# Minibinder design against a Symplekin/Pta1 N-terminal domain-containing protein

The target is a Symplekin/Pta1 N-terminal domain-containing protein from Pentapetalae.

Target sequence: MWALFMRTIEDIGLKAMEHSSILVPVLLAFLRDGDSRVAGKSIVCGTNFFCRVLEEITMQFRWHGKVERWLEELWTWMVRFKDAVFAIALEPGLVGTKLLALKFLETHVLLFTSDSNDFENFTKEGSKQTFNISWLSGGHPFLDPVSLTSEANRMLGTLMDLLQSACNLPGSVIITVVNWL

Starting binder: DELEKFRKIMEKAFEKHKDNPPLAIIVLLLFAAFKSGLSPKHNRRVFKSLLKDNPGVDPEEVKKELKKLINQ

The predicted pose of the binder on its target:
């Protein structure tokens, strides 16, 4: 049911990425659904789409030296999605939804703080590298690698602070973060 | 399988509505919600969100095109 629906959202977004900003408000609406399975499936869908949008931004910049305006606008929606999922990861909430939000946070940290070899761990083995933070050096029009790395480090630091007060976190959340590190 | 059937419908819808991609996206999302068996509450939530955020899309045209997809 919800897995099929969210997969069709991904397919529509990939087919018509130029117009796919329409999809992001739908994902945002379901992030806060009272059913944690709905919210969790929205996180997984949006995580996959976030990575594909970032890949497209990088390919346009590397291939053409610029990025189309519709993709810059789509990125502002993906930033809103990211901020909403970060809030779920760091606030009190349902454990299942929180774990999926923490997986997104891990993905984000790896994308923006890692050297080229580390991001393969969150993509399928045998895949070509689709993003490296060093590819943004040289004046990308709206992605600032210093700011992106700084945000990722702040989020990791916030998570480490939460772990120091572990009485506020379920054991499964603690184990997930420790295994990531 | 169900995803491959959907992808074929999606390709036809984008070709049919190549002059109005937002209409195609909204119709396809509502069709996907219907085929996925989402509750009436969730279906209304999807419909309301899409129309609120896309006021240039005619709701009656959406309903007409959705009915065609459901009936094929």
């Amino acid at each position: 049911m919800w897995a099929l629906f969210m997969r069709t959202i991904e397919d529509i977004g990939l087919k018509a990425m130029e117009h796919s900003s329409i999809l992001v408000p739908v994902l945002l609406a379901f992030l806060r659904d009272g059913d944690s399975r709905v919210a969790g499936k929205s996180i997984v869908c949006g995580t996959n789409f976030f990575c594909r949008v970032l890949e497209e931004i990088t390919m346009q910049f590397r291939w053409h030296g610029k990025v189309e305006r519709w993709l810059e606008e789509l990125w502002t929606w993906m930033v809103r999605f990211k901020d909403a999922v970060f809030a779920i990861a760091l606030e009190p909430g349902l454990v299942g939804t929180k774990l999926l939000a923490l997986k997104f946070l891990e993905t984000h940290v790896l994308l923006f703080t890692s050297d080229s070899n580390d991001f393969e761990n969150f993509t399928k083995e045998g895949s070509k590298q689709t993003f490296n933070i060093s590819w943004l050096s040289g004046g990308h029009p709206f992605l600032d690698p210093v700011s992106l790395t700084s945000e990722a480090n702040r989020m990791l630091g916030t998570l480490m602070d939460l772990l120091q007060s572990a009485c506020n976190l379920p054991g499964s959340v603690i184990i997930t973060v420790v295994n990531w590190l | 399988d169900e995803l491959e059937k959907f992808r074929k419908i999606m390709e036809k819808a984008f070709e049919k509505h190549k002059d109005n991609p937002p209409l195609a996206i909204i119709v396809l999302l509502l069709f996907a919600a219907f085929k996925s068996g989402l509750s009436p509450k969730h279906n209304r939530r999807v419909f309301k969100s899409l129309l609120k955020d896309n006021p240039g899309v005619d709701p009656e045209e959406v309903k007409k095109e959705l009915k065609k997809l459901i009936n094929q």

No measurements were involved here: every structure and every effect on binding is a prediction.

## Binder helix 2

Round 1 tried L29E, and the variant was predicted to associate with the target far less readily than the starting design. L29, on the binder's second helix, had rested against target I9, I12 and L23. With glutamate there, the complex could not be modelled with confidence. The likely problem was burying a charge among hydrocarbon side chains that offered nothing to replace its water. The starting design remained the template.

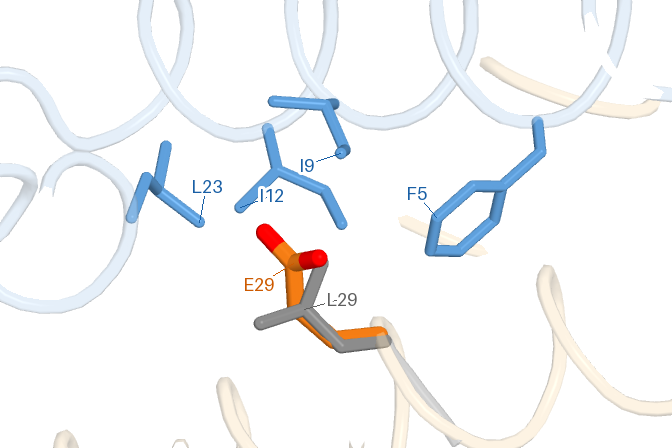
L29E laid onto the earlier design's pose, with the old side chain in gray, the new one in orange and target F5, I9, I12 and L23 in blue. Each close-up shows one of several predicted models, with close polar atoms joined by dashes; the text counts only contacts that most of the models share.

After P21V in round 2, the predicted affinity was higher. Valine lay against the target's loop residue H19, just as proline had, while binder I25 picked up target A16. Removing proline's backbone constraint may have let this end of helix 2 settle more snugly against the loop. P21V became part of the template.

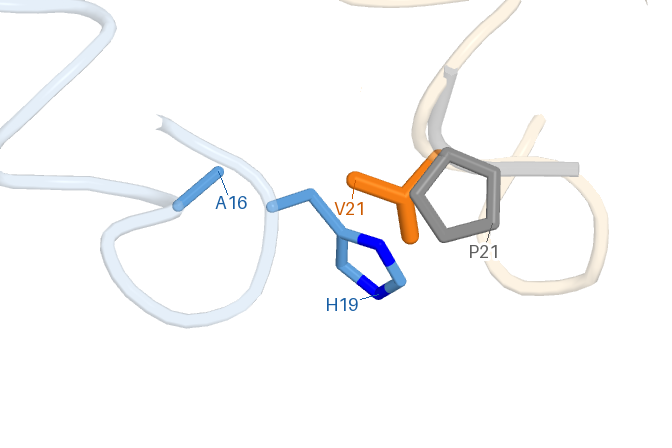
P21V with target A16 and H19.

Relative to that template, L29W in round 3 made a far poorer predicted binder. Leucine had been touching target F5, I9, I12 and L23, whereas tryptophan kept F5 and I9 and traded the others for V26. New contacts formed elsewhere, but binder A32 left target T8, and binder S36 lost its hydrogen bond to the backbone of target F5. The rigid indole probably could not fit without shifting the helix. Leucine stayed.

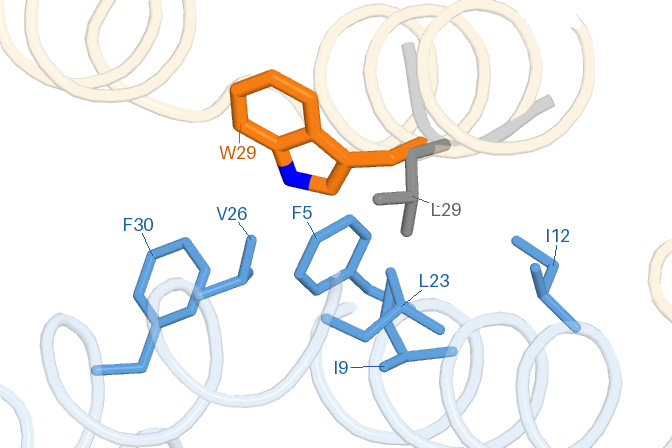
L29W with target F5, I9, I12, L23, V26 and F30.

## Binder helix 1

Round 4 brought E11D, a likely no-op for predicted affinity. Binder E11 had both leaned on target K15 and formed a salt bridge with it. The shorter aspartate kept only the salt bridge, which suggests that the extra methylene contributed little. Over on helix 3, binder R45 gained contacts with target A29 and F30, to no net benefit. The change was not kept.

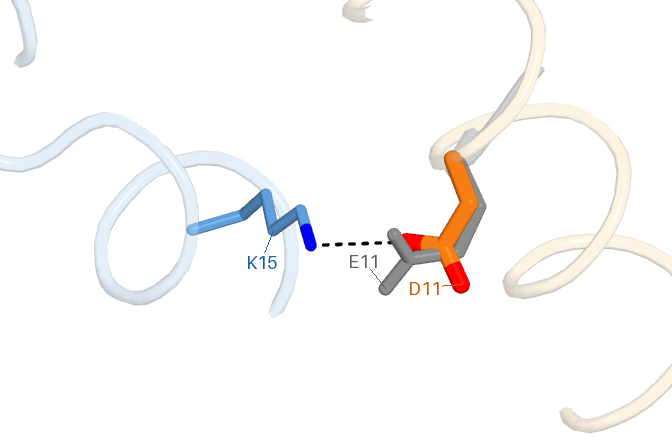
E11D with target K15.

The L3N variant of round 5 was expected to associate less readily than the template. Binder L3 had covered target L4 and R7, and asparagine hardly reached either. The binder's own R7 also moved away from target R7, a like charge, and stopped packing against target D11. A short, polar amide was presumably a poor substitute for leucine beside nonpolar L4, so L3 was retained.

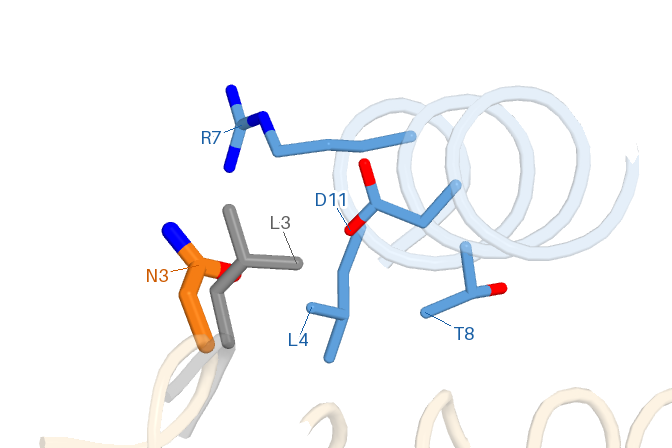
L3N with target L4, R7, T8 and D11.

## Binder helix 3

With S49V in round 6, the computed affinity rose. Serine at this helix 3 position had made no lasting contact with the target, but valine sat against target P25 and V26. Nearby, binder D53 gained contact with P25, and binder R45 settled against target A29 and hydrogen-bonded to its backbone. The simplest reading is that valine covered a nonpolar patch that the small hydroxyl side chain had left unused. The template now carried P21V/S49V.

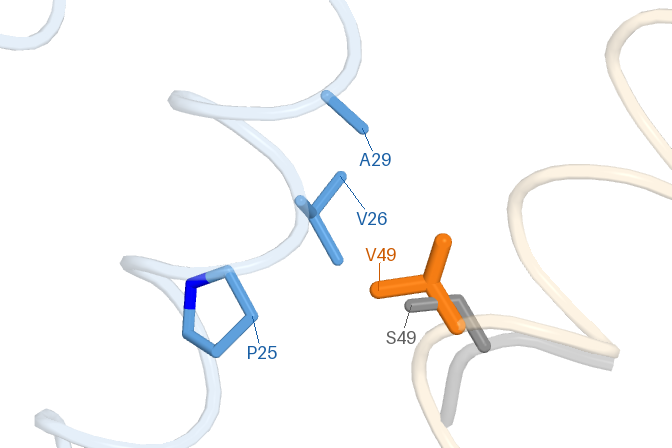
S49V with target P25, V26 and A29.

## The helices facing target I9, I12 and K15

In round 7, L29Y gave a much poorer binder than the template in the predictions. Where leucine had met target I9, I12 and L23, tyrosine met F5, I9 and V26. As with tryptophan, binder A32 came off target T8 and binder S36 lost its hydrogen bond to the F5 backbone. Such similar rearrangements pointed to ring bulk as a shared cause, and the change was dropped.

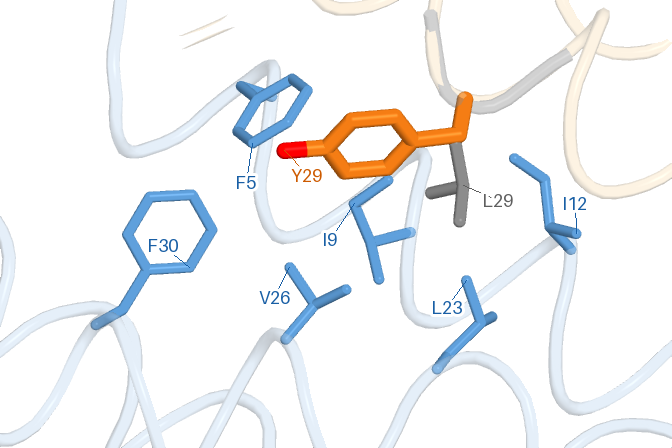
L29Y with target F5, I9, I12, L23, V26 and F30.

Round 8 repeated E11D on the updated template, and it again registered as neutral for predicted affinity. This time binder E11 only grazed target K15, while aspartate formed a salt bridge with it. Gaining that pair made no discernible difference, perhaps because surface charges are already well satisfied by water. E11 stayed.

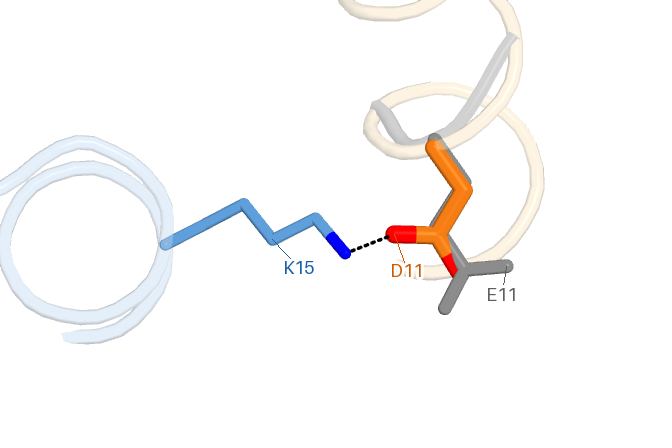
E11D with target K15.

Round 9's L29F variant was modelled as associating far less readily than the template. Phenylalanine kept leucine's partners, target I9, I12 and L23, and added I22 and V26. However, binder R7 and M10 both stopped packing against target D11, and binder P22 left target I22. The ring seems to have made room for itself at its neighbors' expense, so extra contacts did not mean a better fit. It also showed that an aromatic ring could fail here without any polar group. L29 was kept.

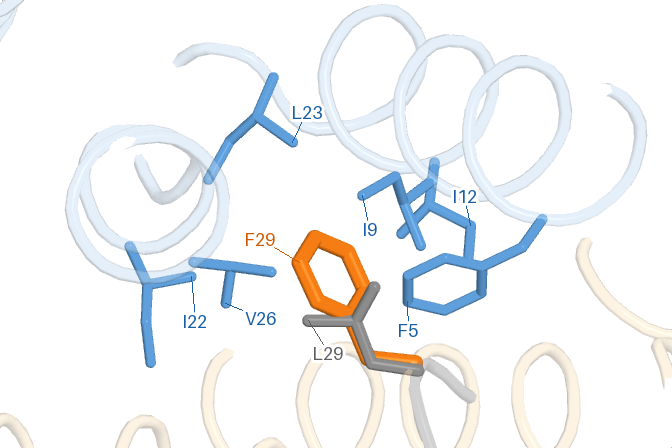
L29F with target F5, I9, I12, I22, L23 and V26.

## Around target H19, V26 and F30

After V46L in round 10, the predicted affinity was about the same. On binder helix 3, valine had touched only target F30, and the longer leucine also reached F5 and V26. There was evidently room for it, though the contacts do not explain why the added reach brought no gain. The template kept valine.

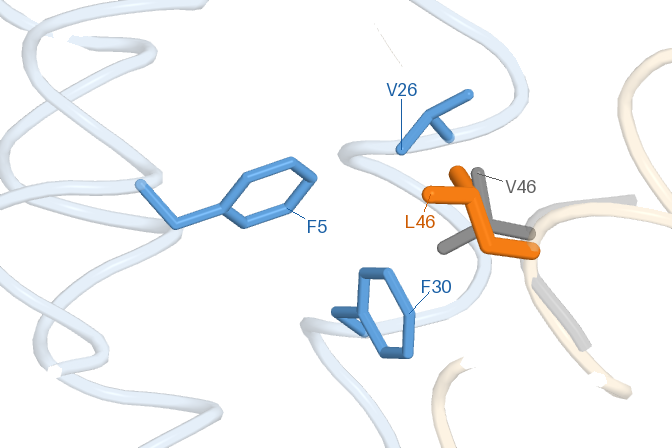
V46L with target F5, V26 and F30.

Compared with the template, V21I in round 11 produced an equivalent predicted binder. Isoleucine rested on target H19 as valine had, and its extra carbon found no new partner. Either branched side chain appeared to suit this spot, and V21 was left in place.

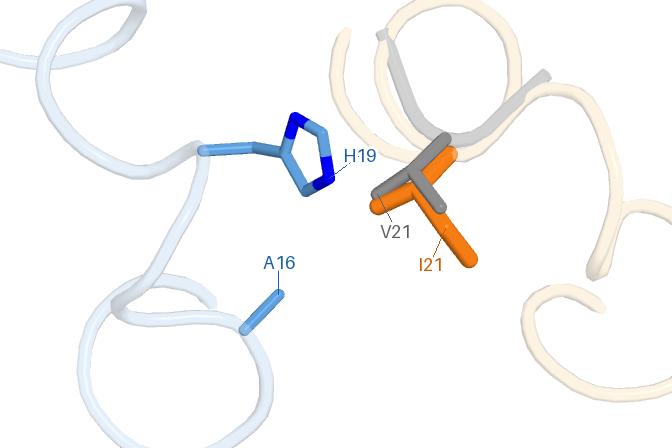
V21I with target A16 and H19.

L50V, in round 12, also looked like a wash for computed affinity. Binder L50 on helix 3 had packed against target V26, whereas the shorter valine only brushed I22 and V26. Binder D53 lost target P25, binder L29 exchanged target I12 for F5, and binder I25 gained target L23. That repacking may have offset the loss, or L50 may have contributed little to begin with. The change was not adopted.

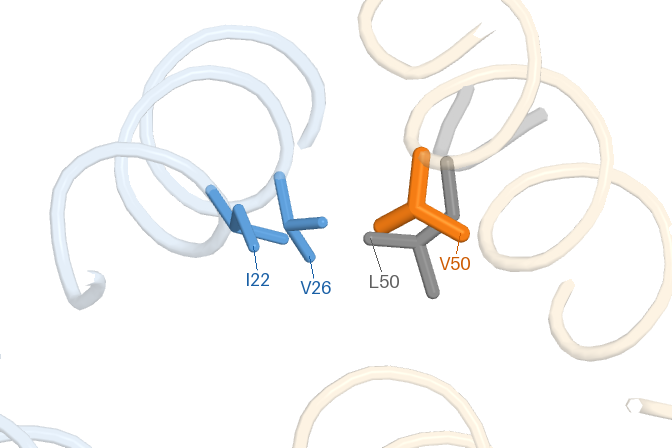
L50V with target I22 and V26.

## Binder helix 2 around target F5

The A33G variant in round 13 was predicted to associate about as readily as the template. Binder A33 had set its methyl group against target F5, which glycine scarcely touched. Meanwhile binder L29 shifted from target L23 toward F5 and V26, and binder I25 took up L23, possibly making up for the missing methyl. Alanine, generally the better helix former, remained.

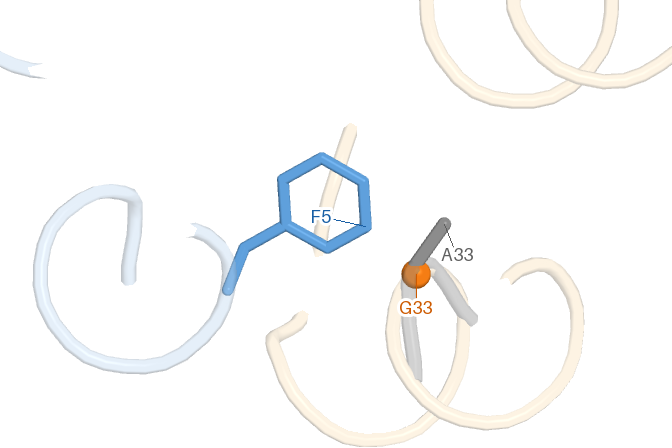
A33G with target F5.

Following L29M in round 14, the expected affinity was essentially unchanged. Methionine kept target I9 and L23 and swapped I12 for V26. Binder R45 lost its hydrogen bond to target A29 and its salt bridge with target D33, at no evident cost. Being uncharged, flexible and close to leucine in size, methionine could probably adapt to a space that suited neither glutamate nor the rings. The template still had L29.

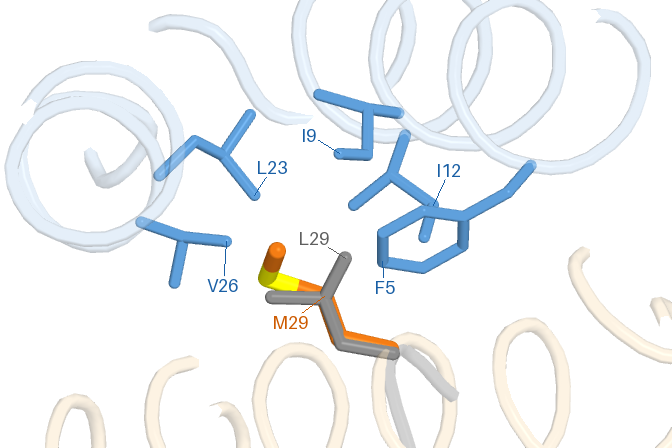
L29M with target F5, I9, I12, L23 and V26.

Set against the template, S36L in round 15 made a comparable predicted binder. Binder S36 on helix 2 had touched target F5 and hydrogen-bonded to its backbone. Leucine could not make that bond but packed against target L4 as well as F5, so nonpolar contact may have stood in for it. The bond's loss alone was therefore unlikely to explain the tryptophan and tyrosine results. Serine stayed.

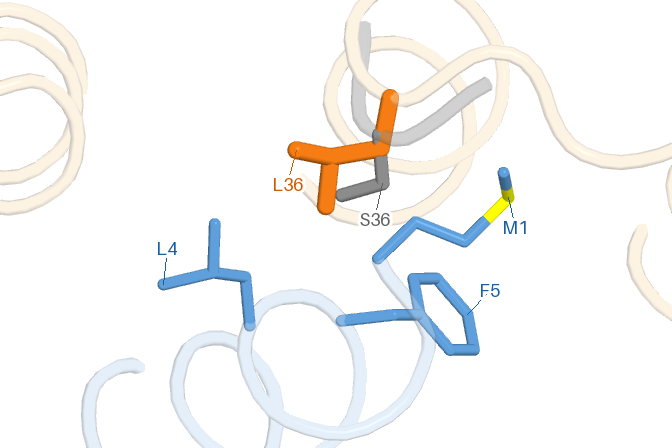
S36L with target M1, L4 and F5.

## The binder's loop and helix 3 around target F30

Round 16 tested R45Q, which read as neutral for predicted affinity. Binder R45 had lain against target A29, hydrogen-bonded to its backbone and formed a salt bridge with target D33. Glutamine gave all of that up and rested on target F30 instead. As at binder position 11, a charge pair appeared dispensable. R45 remained in the template.

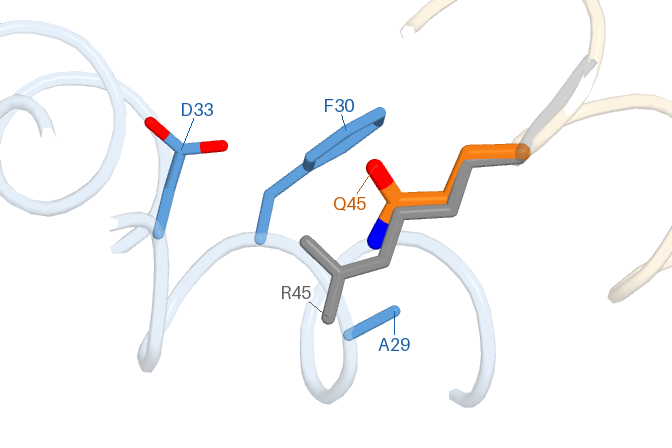
R45Q with target A29, F30 and D33.

In round 17, the L38F variant was computed to associate less readily than the template. Binder L38, in the loop between helices 2 and 3, had nestled against target W2 and F5, and phenylalanine added F30. Binder S36 switched its hydrogen bond from the backbone of target F5 to that of M1. Farther along helix 2, binder I25 lost target A16 and binder L28 lost target I12. The larger ring may have levered that helix out of position, and the change was discarded.

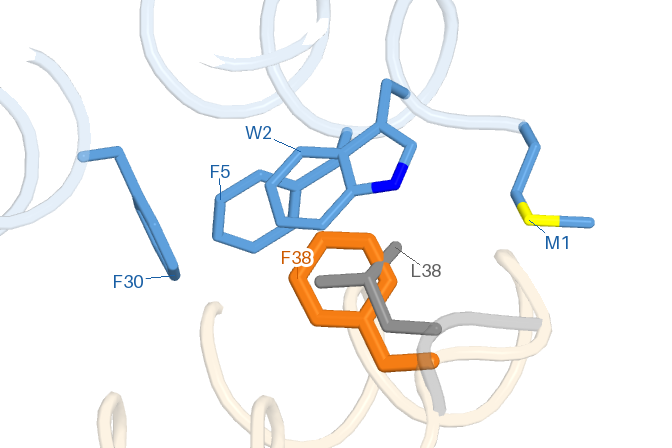
L38F with target M1, W2, F5 and F30.

After V46I in round 18, the modelled affinity stayed roughly level. Isoleucine kept valine's contact with target F30 and added F5, while binder I25 gained target L23 and binder L29 gained F5. Together with V46L, this suggested that any of these branched nonpolar side chains would serve. Valine was retained.

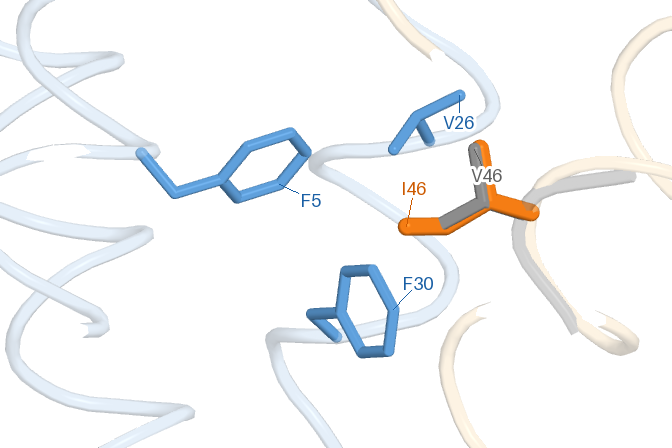
V46I with target F5, V26 and F30.

## The whole interface

The best design was P21V/S49V, with a confidently modelled interface and far better predicted binding than the start.

Final binder: DELEKFRKIMEKAFEKHKDNVPLAIIVLLLFAAFKSGLSPKHNRRVFKVLLKDNPGVDPEEVKKELKKLINQ

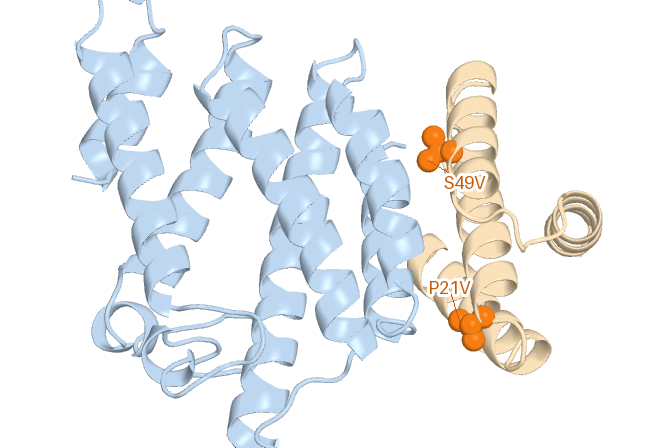
The final complex, with the target in pale blue, the binder in pale orange and the changed side chains, V21 and V49, as orange spheres.

The predictions favor a closely fitted, largely aliphatic surface against this target. Binder position 29, facing target I9, I12 and L23, was very sensitive and needed leucine or methionine. Leucine was also preferred at binder position 3, over target L4 and R7, and at position 38, against target W2 and F5. The predicted gains came from modest branched side chains: valine at 21 beside target H19, where isoleucine did equally well, and valine at 49 on target P25 and V26. Binder F6, M10, F14, I25, L28, A32 and H42 also lined the modelled interface, but were never varied.

Other binder positions were forgiving. Position 46 accepted valine, leucine or isoleucine, and the changes tried at 11, 33, 36, 45 and 50 made little difference, even when a salt bridge or hydrogen bond came or went. The predictions argue against glutamate or aromatic rings at 29, phenylalanine at 38 and a short polar residue at 3. They favor covering unused nonpolar target surface over forcing bulkier side chains into places that are already well filled.